# Fitting an antibody to a Marinomonas carrier domain

A tyrosine on a target helix, the first of an adjacent pair, lies where both antibody chains can reach it. It belongs to a carrier domain-containing protein from an unclassified Marinomonas, and the binder is an antibody Fv.

Target sequence: MSNYAASIPENKLALRSCLLSLLQGVNDLDEQENLVYYGLGSLQIMNLSIYWRNAGLAVNFIDLVKTPTLAAWWQLIEEKH

Starting binder: VH: QVQLQESGPGLVAPSQSLSITCTVSGFSLTNYPINWVRQPPGKGLEWLGMIFLDGSARYNSALKSRLSISKDNSKSQVFLKMNSLHTDDTARYYCARPGSRPKIYWGQGTTLTVSS VL: DIVLTQSPASLSASVGETVTITCRASGNVFLILAWYQQKQGKSPQLLVYSASNLLDGVPSRFSGSGSGTQYSLKINSLQPEDFGSYYCQHFSNFPRTFGGGTKLEIK

Predicted starting complex, target first:
């Protein structure tokens, strides 16, 4: 659980599970909802960008914060993987 | 159909306690966090805190020792409690929910006056 | 805690003018900054999120910009409905503080 964000999500469900583990008490998340309004912070987003880059995914922090939704992040992962 | 409505005592004496209720409809509190924001007359907005879906909360650092936010999911109610009131706590109090794309839904606010 | 300092605190301008409101953060907010408009007697309304993204329905004469600790809201060709108060808020961490506000009045 604590290392869930250390790997690139294999599919959209895996990304969803990763994000739900970072959000406090969220059991269901609309993929278009702004993650920041649910409590996700800059440190968590930065750590994700670092972990994913270290695993070979060319995604940077700025891309993640500009459109902080499950849908947009999955699109970035698909494009860069 | 998303609605938030604040209700409270209106007038409270200093040193007493406040409880303001945010009653919500059109959504479930198990799916959305709720923020509390206040605005003193003629002044700016101040973030008070946020209650997460699991009932845990984060608070304004300067007010943390006096604030408590809780909820009852089955009643669709969120509660803001503040102890040891000062005249500086006079303000309009709002609750707010995040929304899709990324509109924020606000209540109309309720006014609290703290006066001897 | 990150403190957001808005300037100016108040501003008088004429219809048709262009104005810029600034929000300075005491620490990096990493573009995770929103702008709100509040008309007298009403609840605040979100205009901009993630520093530069306009909410659907917000006129294109509004634009947000900035990075790091310096952010701006620009309103081109002011219209009568643009007068009111403007606030920035960050969501980079907790607490999610607001700026002190800018009151924009018609001249």
């Amino acid at each position: 659980m604590s290392n869930y964000a250390a790997s690139i999500p294999e599919n959209k469900l895996a990304l969803r599970s990763c994000l739900l583990s970072l959000l406090q008490g969220v059991n269901d998340l609309d993929e278009q909802e702004n993650l920041v309004y649910y409590g996700l912070g800059s440190l968590q987003i930065m750590n994700l960008s670092i972990y994913w880059r270290n695993a070979g995914l060319a995604v940077n922090f700025i891309d993640l914060v500009k459109t902080p939704t499950l849908a947009a992040w999955w699109q970035l992962i698909e494009e860069k993987h | 159909q998303v609605q938030l409505q604040e209700s409270g005592p209106g007038l409270v004496a200093p040193s007493q306690s406040l409880s303001i209720t945010c009653t919500v409809s059109g959504f479930s509190l198990t799916n959305y966090p709720i923020n509390w924001v206040r605005q003193p007359p003629g002044k700016g907005l101040e973030w008070l805190g946020m209650i997460f879906l699991d009932g845990s909360a984060r608070y304004n650092s300067a007010l943390k020792s006096r604030l408590s936010i809780s909820k009852d999911n089955s009643k669709s109610q969120v509660f803001l409690k503040m102890n040891s009131l000062h005249t500086d706590d006079t303000a309009r109090y709002y609750c707010a929910r995040p929304g899709s794309r990324p509109k924020i839904y606000w209540g109309q606010g309720t006014t609290l006056t703290v006066s001897s | 805690d990150i403190v957001l300092t808005q300037s100016p605190a108040s501003l008088s301008a004429s219809v048709g003018e262009t104005v810029t409101i600034t929000c300075r953060a005491s620490g990096n907010v990493f573009l995770i900054l929103a702008w709100y408009q509040q008309k007298q007697g009403k609840s605040p309304q979100l205009l901009v999120y993630s520093a530069s993204n306009l909410l659907d329905g917000v006129p294109s004469r509004f634009s947000g910009s900035g990075s790091g600790t310096q952010y701006s809201l620009k309103i081109n060709s002011l219209q009568p409905e643009d007068f009111g108060s403007y606030y920035c808020q960050h969501f980079s961490n907790f607490p999610r503080t607001f700026g002190g506000g800018t009151k924009l009045e018609i001249k």

All structures and binding changes here come from computational prediction, and none is measured in a laboratory. Binder residues are marked heavy or light and numbered sequentially along each chain. Each step is compared with the parent sequence, meaning the best design so far.

## Heavy M50F and S56L

Problem: What happens when heavy CDR-H2 trades methionine for an aromatic ring and serine for leucine?

Solution: The predicted effect is negative, and the parent sequence stays. Heavy Phe50 rests against target Tyr38, as methionine does. Heavy Leu56 still touches target Gln24 but cannot make serine's hydrogen bond. Either the lost bond or the stiffer ring could be responsible.

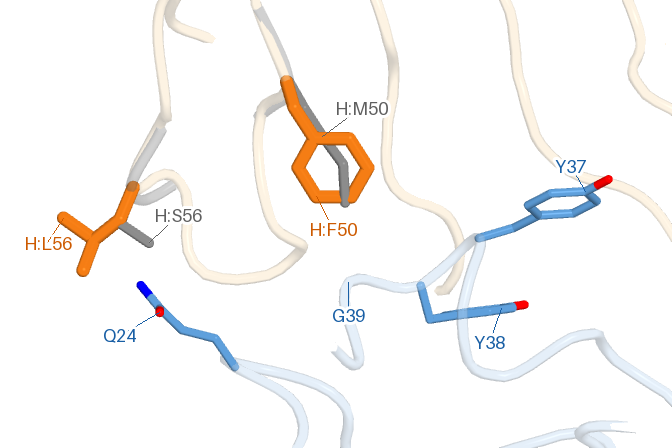
Heavy M50F and S56L near target Gln24 and Tyr38, with old side chains gray, new ones orange and target residues blue. Only one of the repeated predictions is pictured each time, with dashes for its possible hydrogen bonds; a bond that most other predictions lack is treated as absent in the text.

## Heavy P33W and G99R

Problem: How do tryptophan in CDR-H1 and arginine in CDR-H3 fare in place of two compact residues?

Solution: The pair is computed to be strongly unfavorable and is dropped. In the parent sequence, heavy Pro33 lies against target Tyr38 and heavy Gly99 grazes target Glu33. The variant cannot be placed reliably, so crowding or altered loop shape is only a guess.

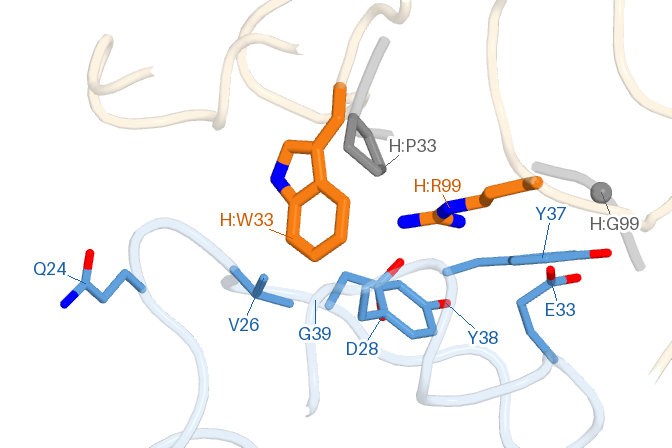
Heavy P33W and G99R with target Glu33, Tyr37 and Tyr38.

## Light F94Y

Problem: What does adding a hydroxyl to this CDR-L3 ring do?

Solution: It is predicted to be very harmful, so phenylalanine stays. Light Phe94 covers target Gly39, whereas tyrosine hydrogen-bonds to that glycine's backbone. Heavy Arg97 gains a salt bridge to target Glu33, but light Ser92 loses its side-chain bond to target Ser42. Accommodating the hydroxyl may shift the wider interface.

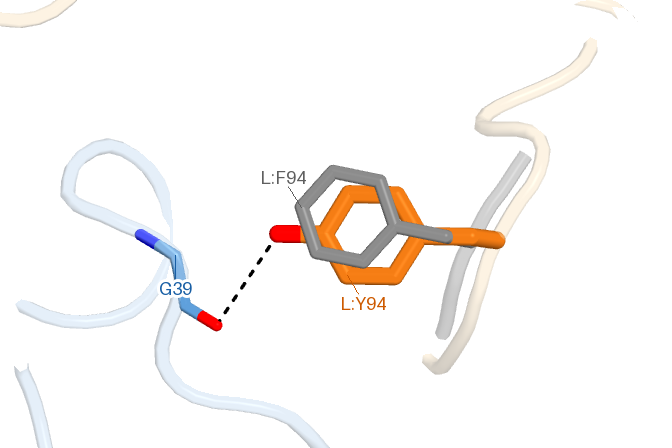
Light F94Y beside target Gly39.

## Light I32L

Problem: Does it matter where a hydrophobic side chain in CDR-L1 branches?

Solution: The replacement is computed to be favorable and enters the parent sequence. Light Leu32 touches the same target residues as isoleucine: Val36, Ser42 and Val65. The contacts alone do not explain the gain, though branching farther from the backbone may suit this largely nonpolar patch.

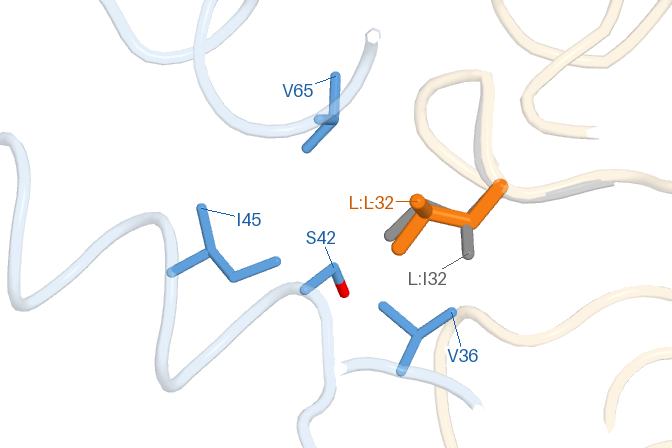
Light I32L among target Val36, Ser42, Ile45 and Val65.

## Light F30M and N53D

Problem: What follows from a flexible methionine in CDR-L1 together with an acid in CDR-L2?

Solution: The combination is predicted to be harmful and is set aside. Light Met30 keeps the ring's contacts with target Ser42, Met46 and Phe61. Light Asp53, however, loses asparagine's hydrogen bond to the target Lys66 backbone. Aspartate cannot donate to a backbone carbonyl, which may contribute.

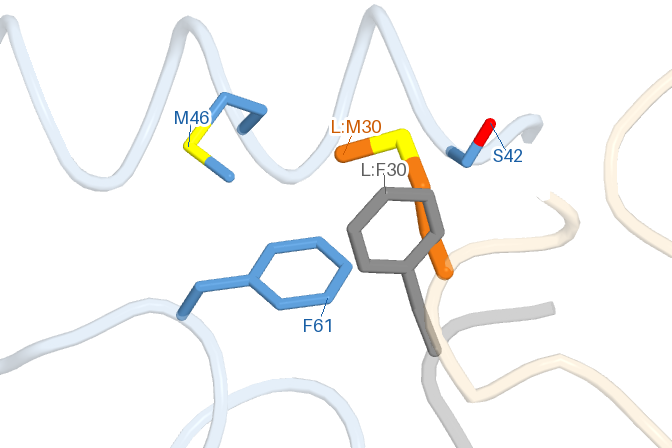
Light F30M against target Ser42, Met46 and Phe61.

## Light S92D

Problem: How does aspartate compare with serine at this CDR-L3 position?

Solution: Its predicted effect is negative, and serine remains. Light Ser92 hydrogen-bonds to target Ser42 through both backbone and side chain. Aspartate preserves part of that network but loses a bond made by its backbone, suggesting that a small, neutral side chain fits the geometry better.

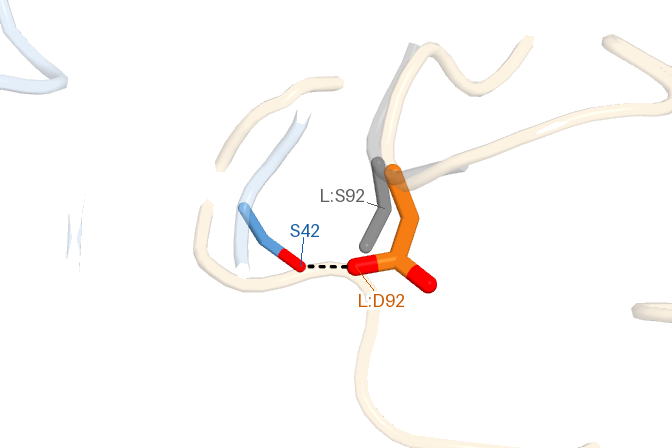
Light S92D beside target Ser42.

## Light Y49F and S92D

Problem: What if that aspartate comes with removal of a framework hydroxyl?

Solution: Together they are computed to be strongly unfavorable, and neither is kept. Light Asp92 bonds as in the previous step, while light Phe49, like tyrosine, only skims target Asn34, Tyr37 and Lys66. Nearby, light Ser50 loses its bond to the target Lys66 backbone. Since S92D alone costs less, Y49F appears to add harm, perhaps indirectly.

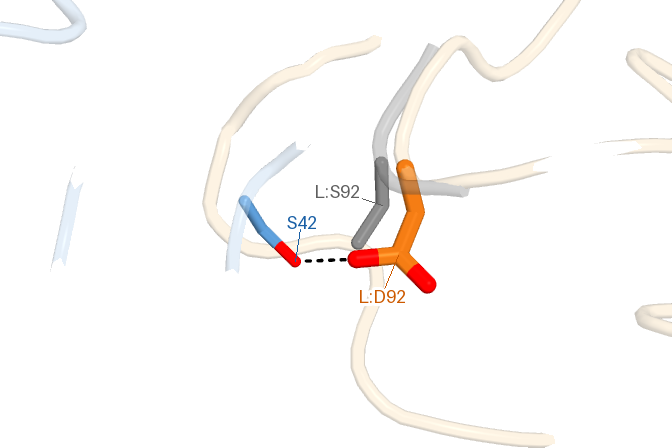
Light S92D with target Ser42.

## Light F30W and L32K

Problem: How does CDR-L1 respond to a larger ring and a positive charge?

Solution: The predicted effect is sharply negative, leaving the parent sequence unchanged. Light Phe30 and Leu32 ordinarily cover a greasy surface that includes target Val36, Met46, Phe61 and Val65. Burying lysine there could be costly, as could fitting tryptophan, but the variant's modelled position is too uncertain to tell.

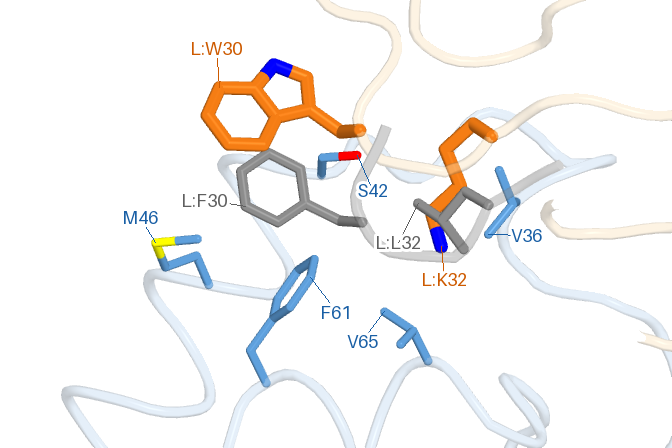
Light F30W and L32K with target Val36, Met46, Phe61 and Val65.

## Light L32F and F94L

Problem: Suppose a leucine in CDR-L1 and a phenylalanine in CDR-L3 trade places: what then?

Solution: The exchange is predicted to be very harmful and is discarded. Light Phe32 retains leucine's partners and also reaches target Ile45, while light Leu94 no longer holds contact with target Gly39. Heavy Met50 and Pro98 also leave target Tyr38. Excess bulk at one site or lost coverage at the other could be the cause.

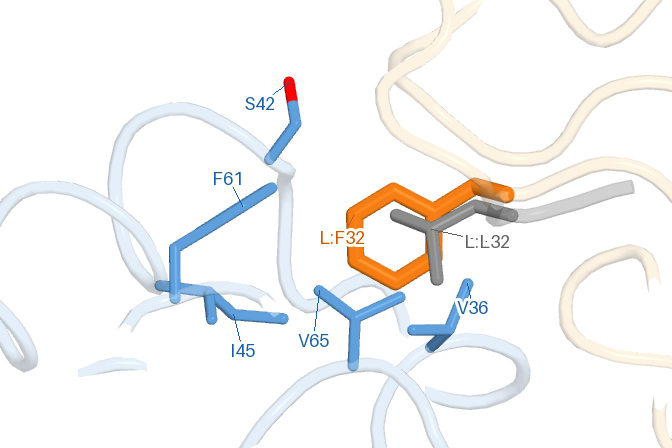
Light L32F among target Val36, Ser42, Ile45 and Val65.

## Heavy L53P and S100A

Problem: What comes of putting proline in CDR-H2 and alanine in CDR-H3?

Solution: The predicted effect is positive, and both are carried forward. Heavy Pro53 keeps leucine's contacts with target Gly25 and Val26 but not Tyr38. Heavy Ala100 gives up a hydrogen bond to target Glu33. Elsewhere, light Leu46 meets target Tyr37 and light Arg96 meets target Gly39. Proline may steady its loop, although neither replacement can be credited alone.

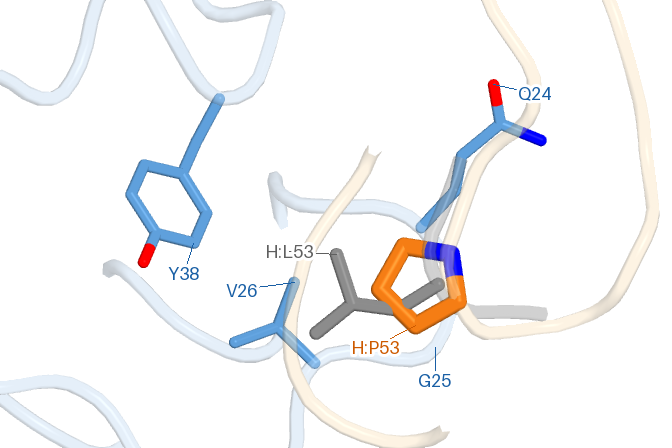
Heavy L53P near target Gly25, Val26 and Tyr38.

## Heavy I34V

Problem: What is the effect of trimming a carbon from this CDR-H1 side chain?

Solution: The trim is predicted to be harmless but offers no clear gain, so isoleucine stays. Neither residue makes lasting contact with the target. Heavy Ser56 loses its bond to target Gln24, hinting that this bond is dispensable.

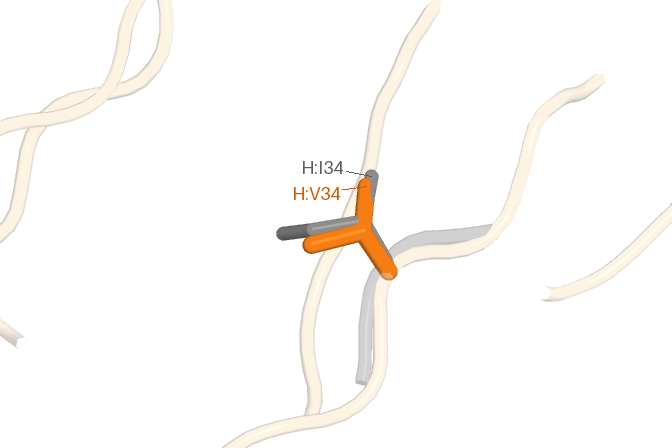
Heavy I34V, with no target residue near enough to draw.

## Heavy A100S and P102N

Problem: What happens when CDR-H3 regains its serine and exchanges a proline for asparagine?

Solution: The pair is predicted to be helpful, and both join the parent sequence. Where heavy Pro102 simply leans on target Asn34 and Tyr37, asparagine hydrogen-bonds to both and still rests against the tyrosine. Heavy Ser100 now bonds to target Asp30, which alanine only brushes. Small polar groups seem to suit this polar stretch, though their separate shares are unknown.

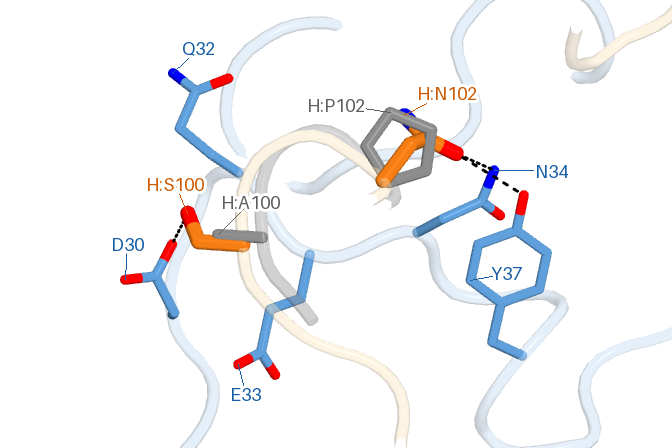
Heavy A100S and P102N with target Asp30, Asn34 and Tyr37.

## Heavy P33I and N102L

Problem: How do branched hydrophobic residues fare at these CDR-H1 and CDR-H3 positions?

Solution: They are computed to be highly unfavorable and are not retained. Heavy Ile33 touches target Tyr38, as proline does. Heavy Leu102 meets target Asn34 but forfeits the hydrogen bonds to it and to target Tyr37. CDR-H2 also sheds contacts, so both lost polarity and shifted loops are plausible causes.

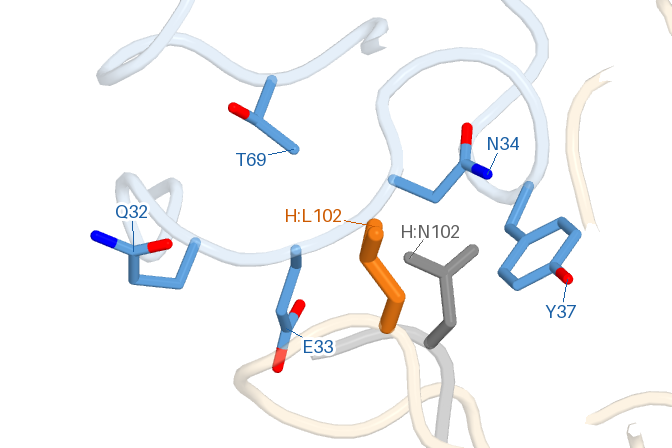
Heavy N102L near target Glu33, Asn34 and Tyr37.

## Heavy N102D and light S92F

Problem: What do an acid in CDR-H3 and an aromatic ring in CDR-L3 do together?

Solution: Their predicted effect is strongly negative, and the parent sequence stands. Heavy Asp102 loses the amide's bonds to target Asn34 and Tyr37. Light Phe92 presses against target Ser42 with only part of serine's bonding intact, and light Phe30 comes away from target Ser42 and Met46. Either disruption could matter.

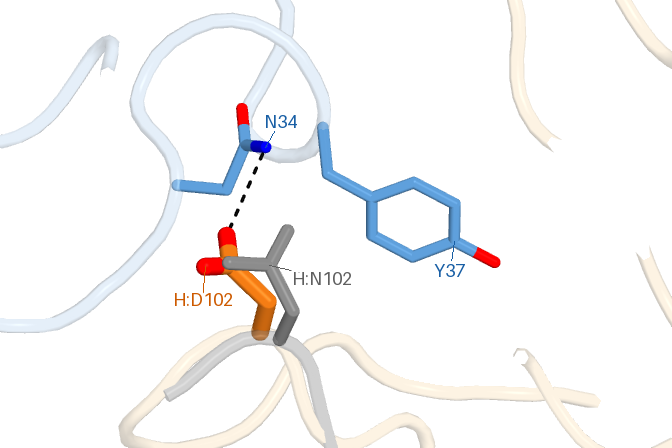
Heavy N102D beside target Asn34 and Tyr37.

## Light Y49L

Problem: How does leucine compare with the framework tyrosine bordering CDR-L2?

Solution: Leucine is computed to be unfavorable, so tyrosine remains. Light Leu49 sits against target Tyr37, which the original ring only grazes, but heavy Asn102 loses both its bond and its packing there. The new contact may come at the expense of more useful ones.

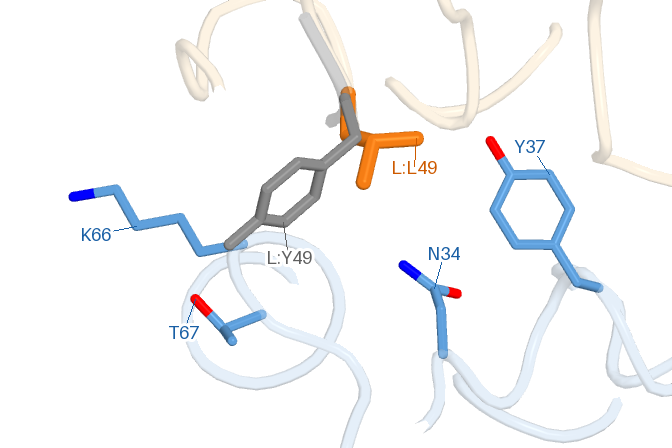
Light Y49L near target Asn34, Tyr37 and Lys66.

## Light F91Y

Problem: What does a hydroxyl do on the other phenylalanine of CDR-L3?

Solution: This replacement is predicted to be very harmful and is left out. Either ring contacts target Val36 and Tyr37. With tyrosine, however, heavy Asn102 loses its bond to target Tyr37 and heavy Pro53 leaves target Gly25. The hydroxyl may be hard to accommodate where the two antibody chains meet.

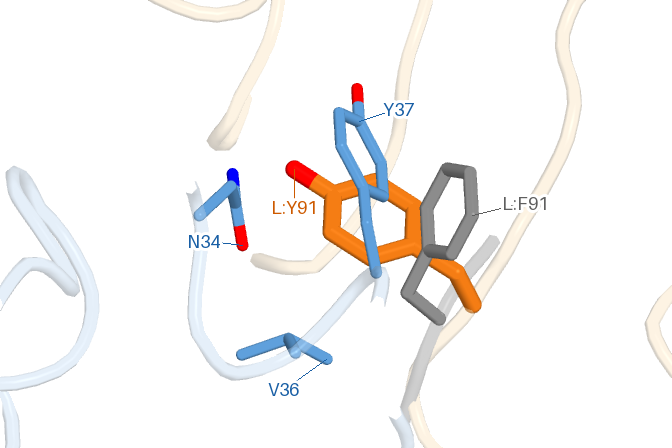
Light F91Y with target Asn34, Val36 and Tyr37.

## Light S50I

Problem: What results when a CDR-L2 serine becomes isoleucine?

Solution: The predicted effect is negative, and serine is kept. Light Ser50 hydrogen-bonds to the backbone of target Val65 and Lys66. Isoleucine offers only nonpolar contact with target Lys66 and Pro68, and light Asn53 loses its bond to the target backbone too. This edge appears to prefer polar partners.

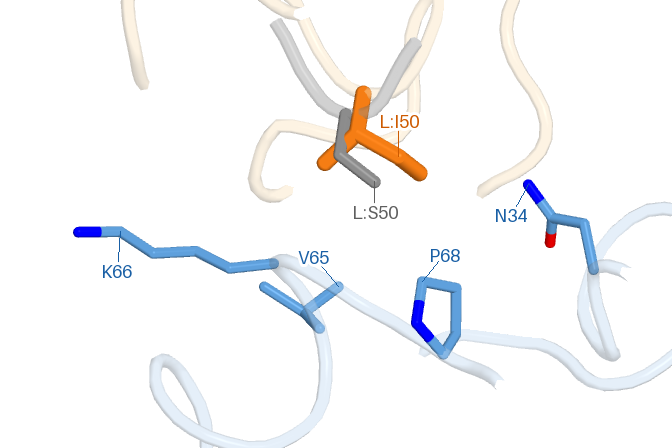
Light S50I near target Val65, Lys66 and Pro68.

## Heavy Y32L and S56G

Problem: What happens when CDR-H1 gives up a ring and CDR-H2 a hydroxyl?

Solution: The pair is computed to be roughly neutral and is not adopted. Heavy Leu32 takes over tyrosine's contact with target Tyr38. Heavy Gly56 loses the bond to target Gln24, while heavy Asn31 gains one to the target Asn27 backbone. Both positions may be tolerant, or opposing effects may cancel.

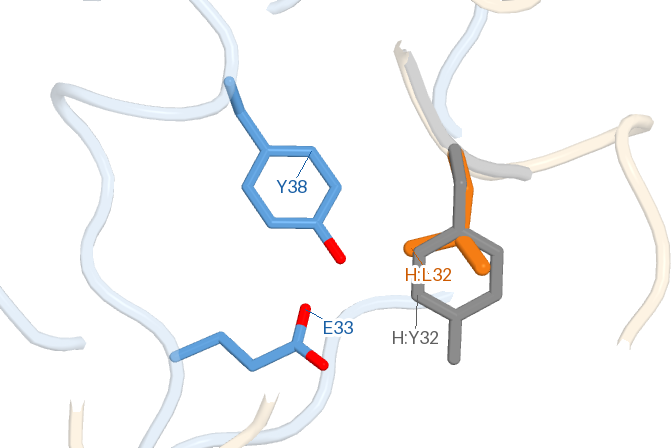
Heavy Y32L beside target Glu33 and Tyr38.

## The resulting design

The best design carries light I32L with heavy L53P and P102N, while heavy position 100 has returned to serine. It is computed to be far more favorable than the start, and its interface is predicted with confidence.

Final binder: VH: QVQLQESGPGLVAPSQSLSITCTVSGFSLTNYPINWVRQPPGKGLEWLGMIFPDGSARYNSALKSRLSISKDNSKSQVFLKMNSLHTDDTARYYCARPGSRNKIYWGQGTTLTVSS VL: DIVLTQSPASLSASVGETVTITCRASGNVFLLLAWYQQKQGKSPQLLVYSASNLLDGVPSRFSGSGSGTQYSLKINSLQPEDFGSYYCQHFSNFPRTFGGGTKLEIK

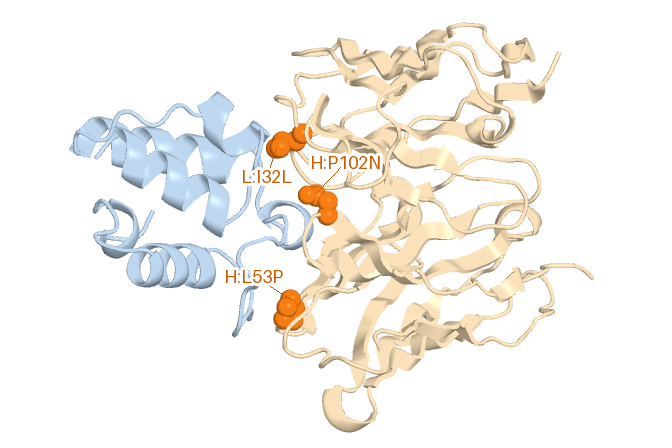
The final complex, with the target pale blue, the binder pale orange and side chains that differ from the start as orange spheres.

## What this target wants

Over the nonpolar patch of target Val36, Met46, Phe61, Ile62 and Val65, the predictions favor hydrophobic residues at light 30 to 32. Leucine at light 32 is the only gain traced to a single replacement. They also favor phenylalanine at light 91 and 94, against target Tyr37 and Gly39 respectively, and tyrosine at light 49.

At polar sites, they favor small, neutral hydrogen-bonding side chains: light Ser92 at target Ser42, light Ser50 and Asn53 along the backbone around target Lys66, and heavy Ser100 and Asn102 facing target Asp30, Asn34 and Tyr37. Proline appears suitable at heavy 33 and 53, although that evidence, like the evidence for light 30 and 53 and for CDR-H3, comes from paired replacements.

The predictions argue against hydroxyls on the CDR-L3 rings, against acids or greasy groups in place of light Ser50, Ser92 or heavy Asn102, and more tentatively against charge or extra bulk at light 32. A new contact is worth judging by what happens to the rest of the interface.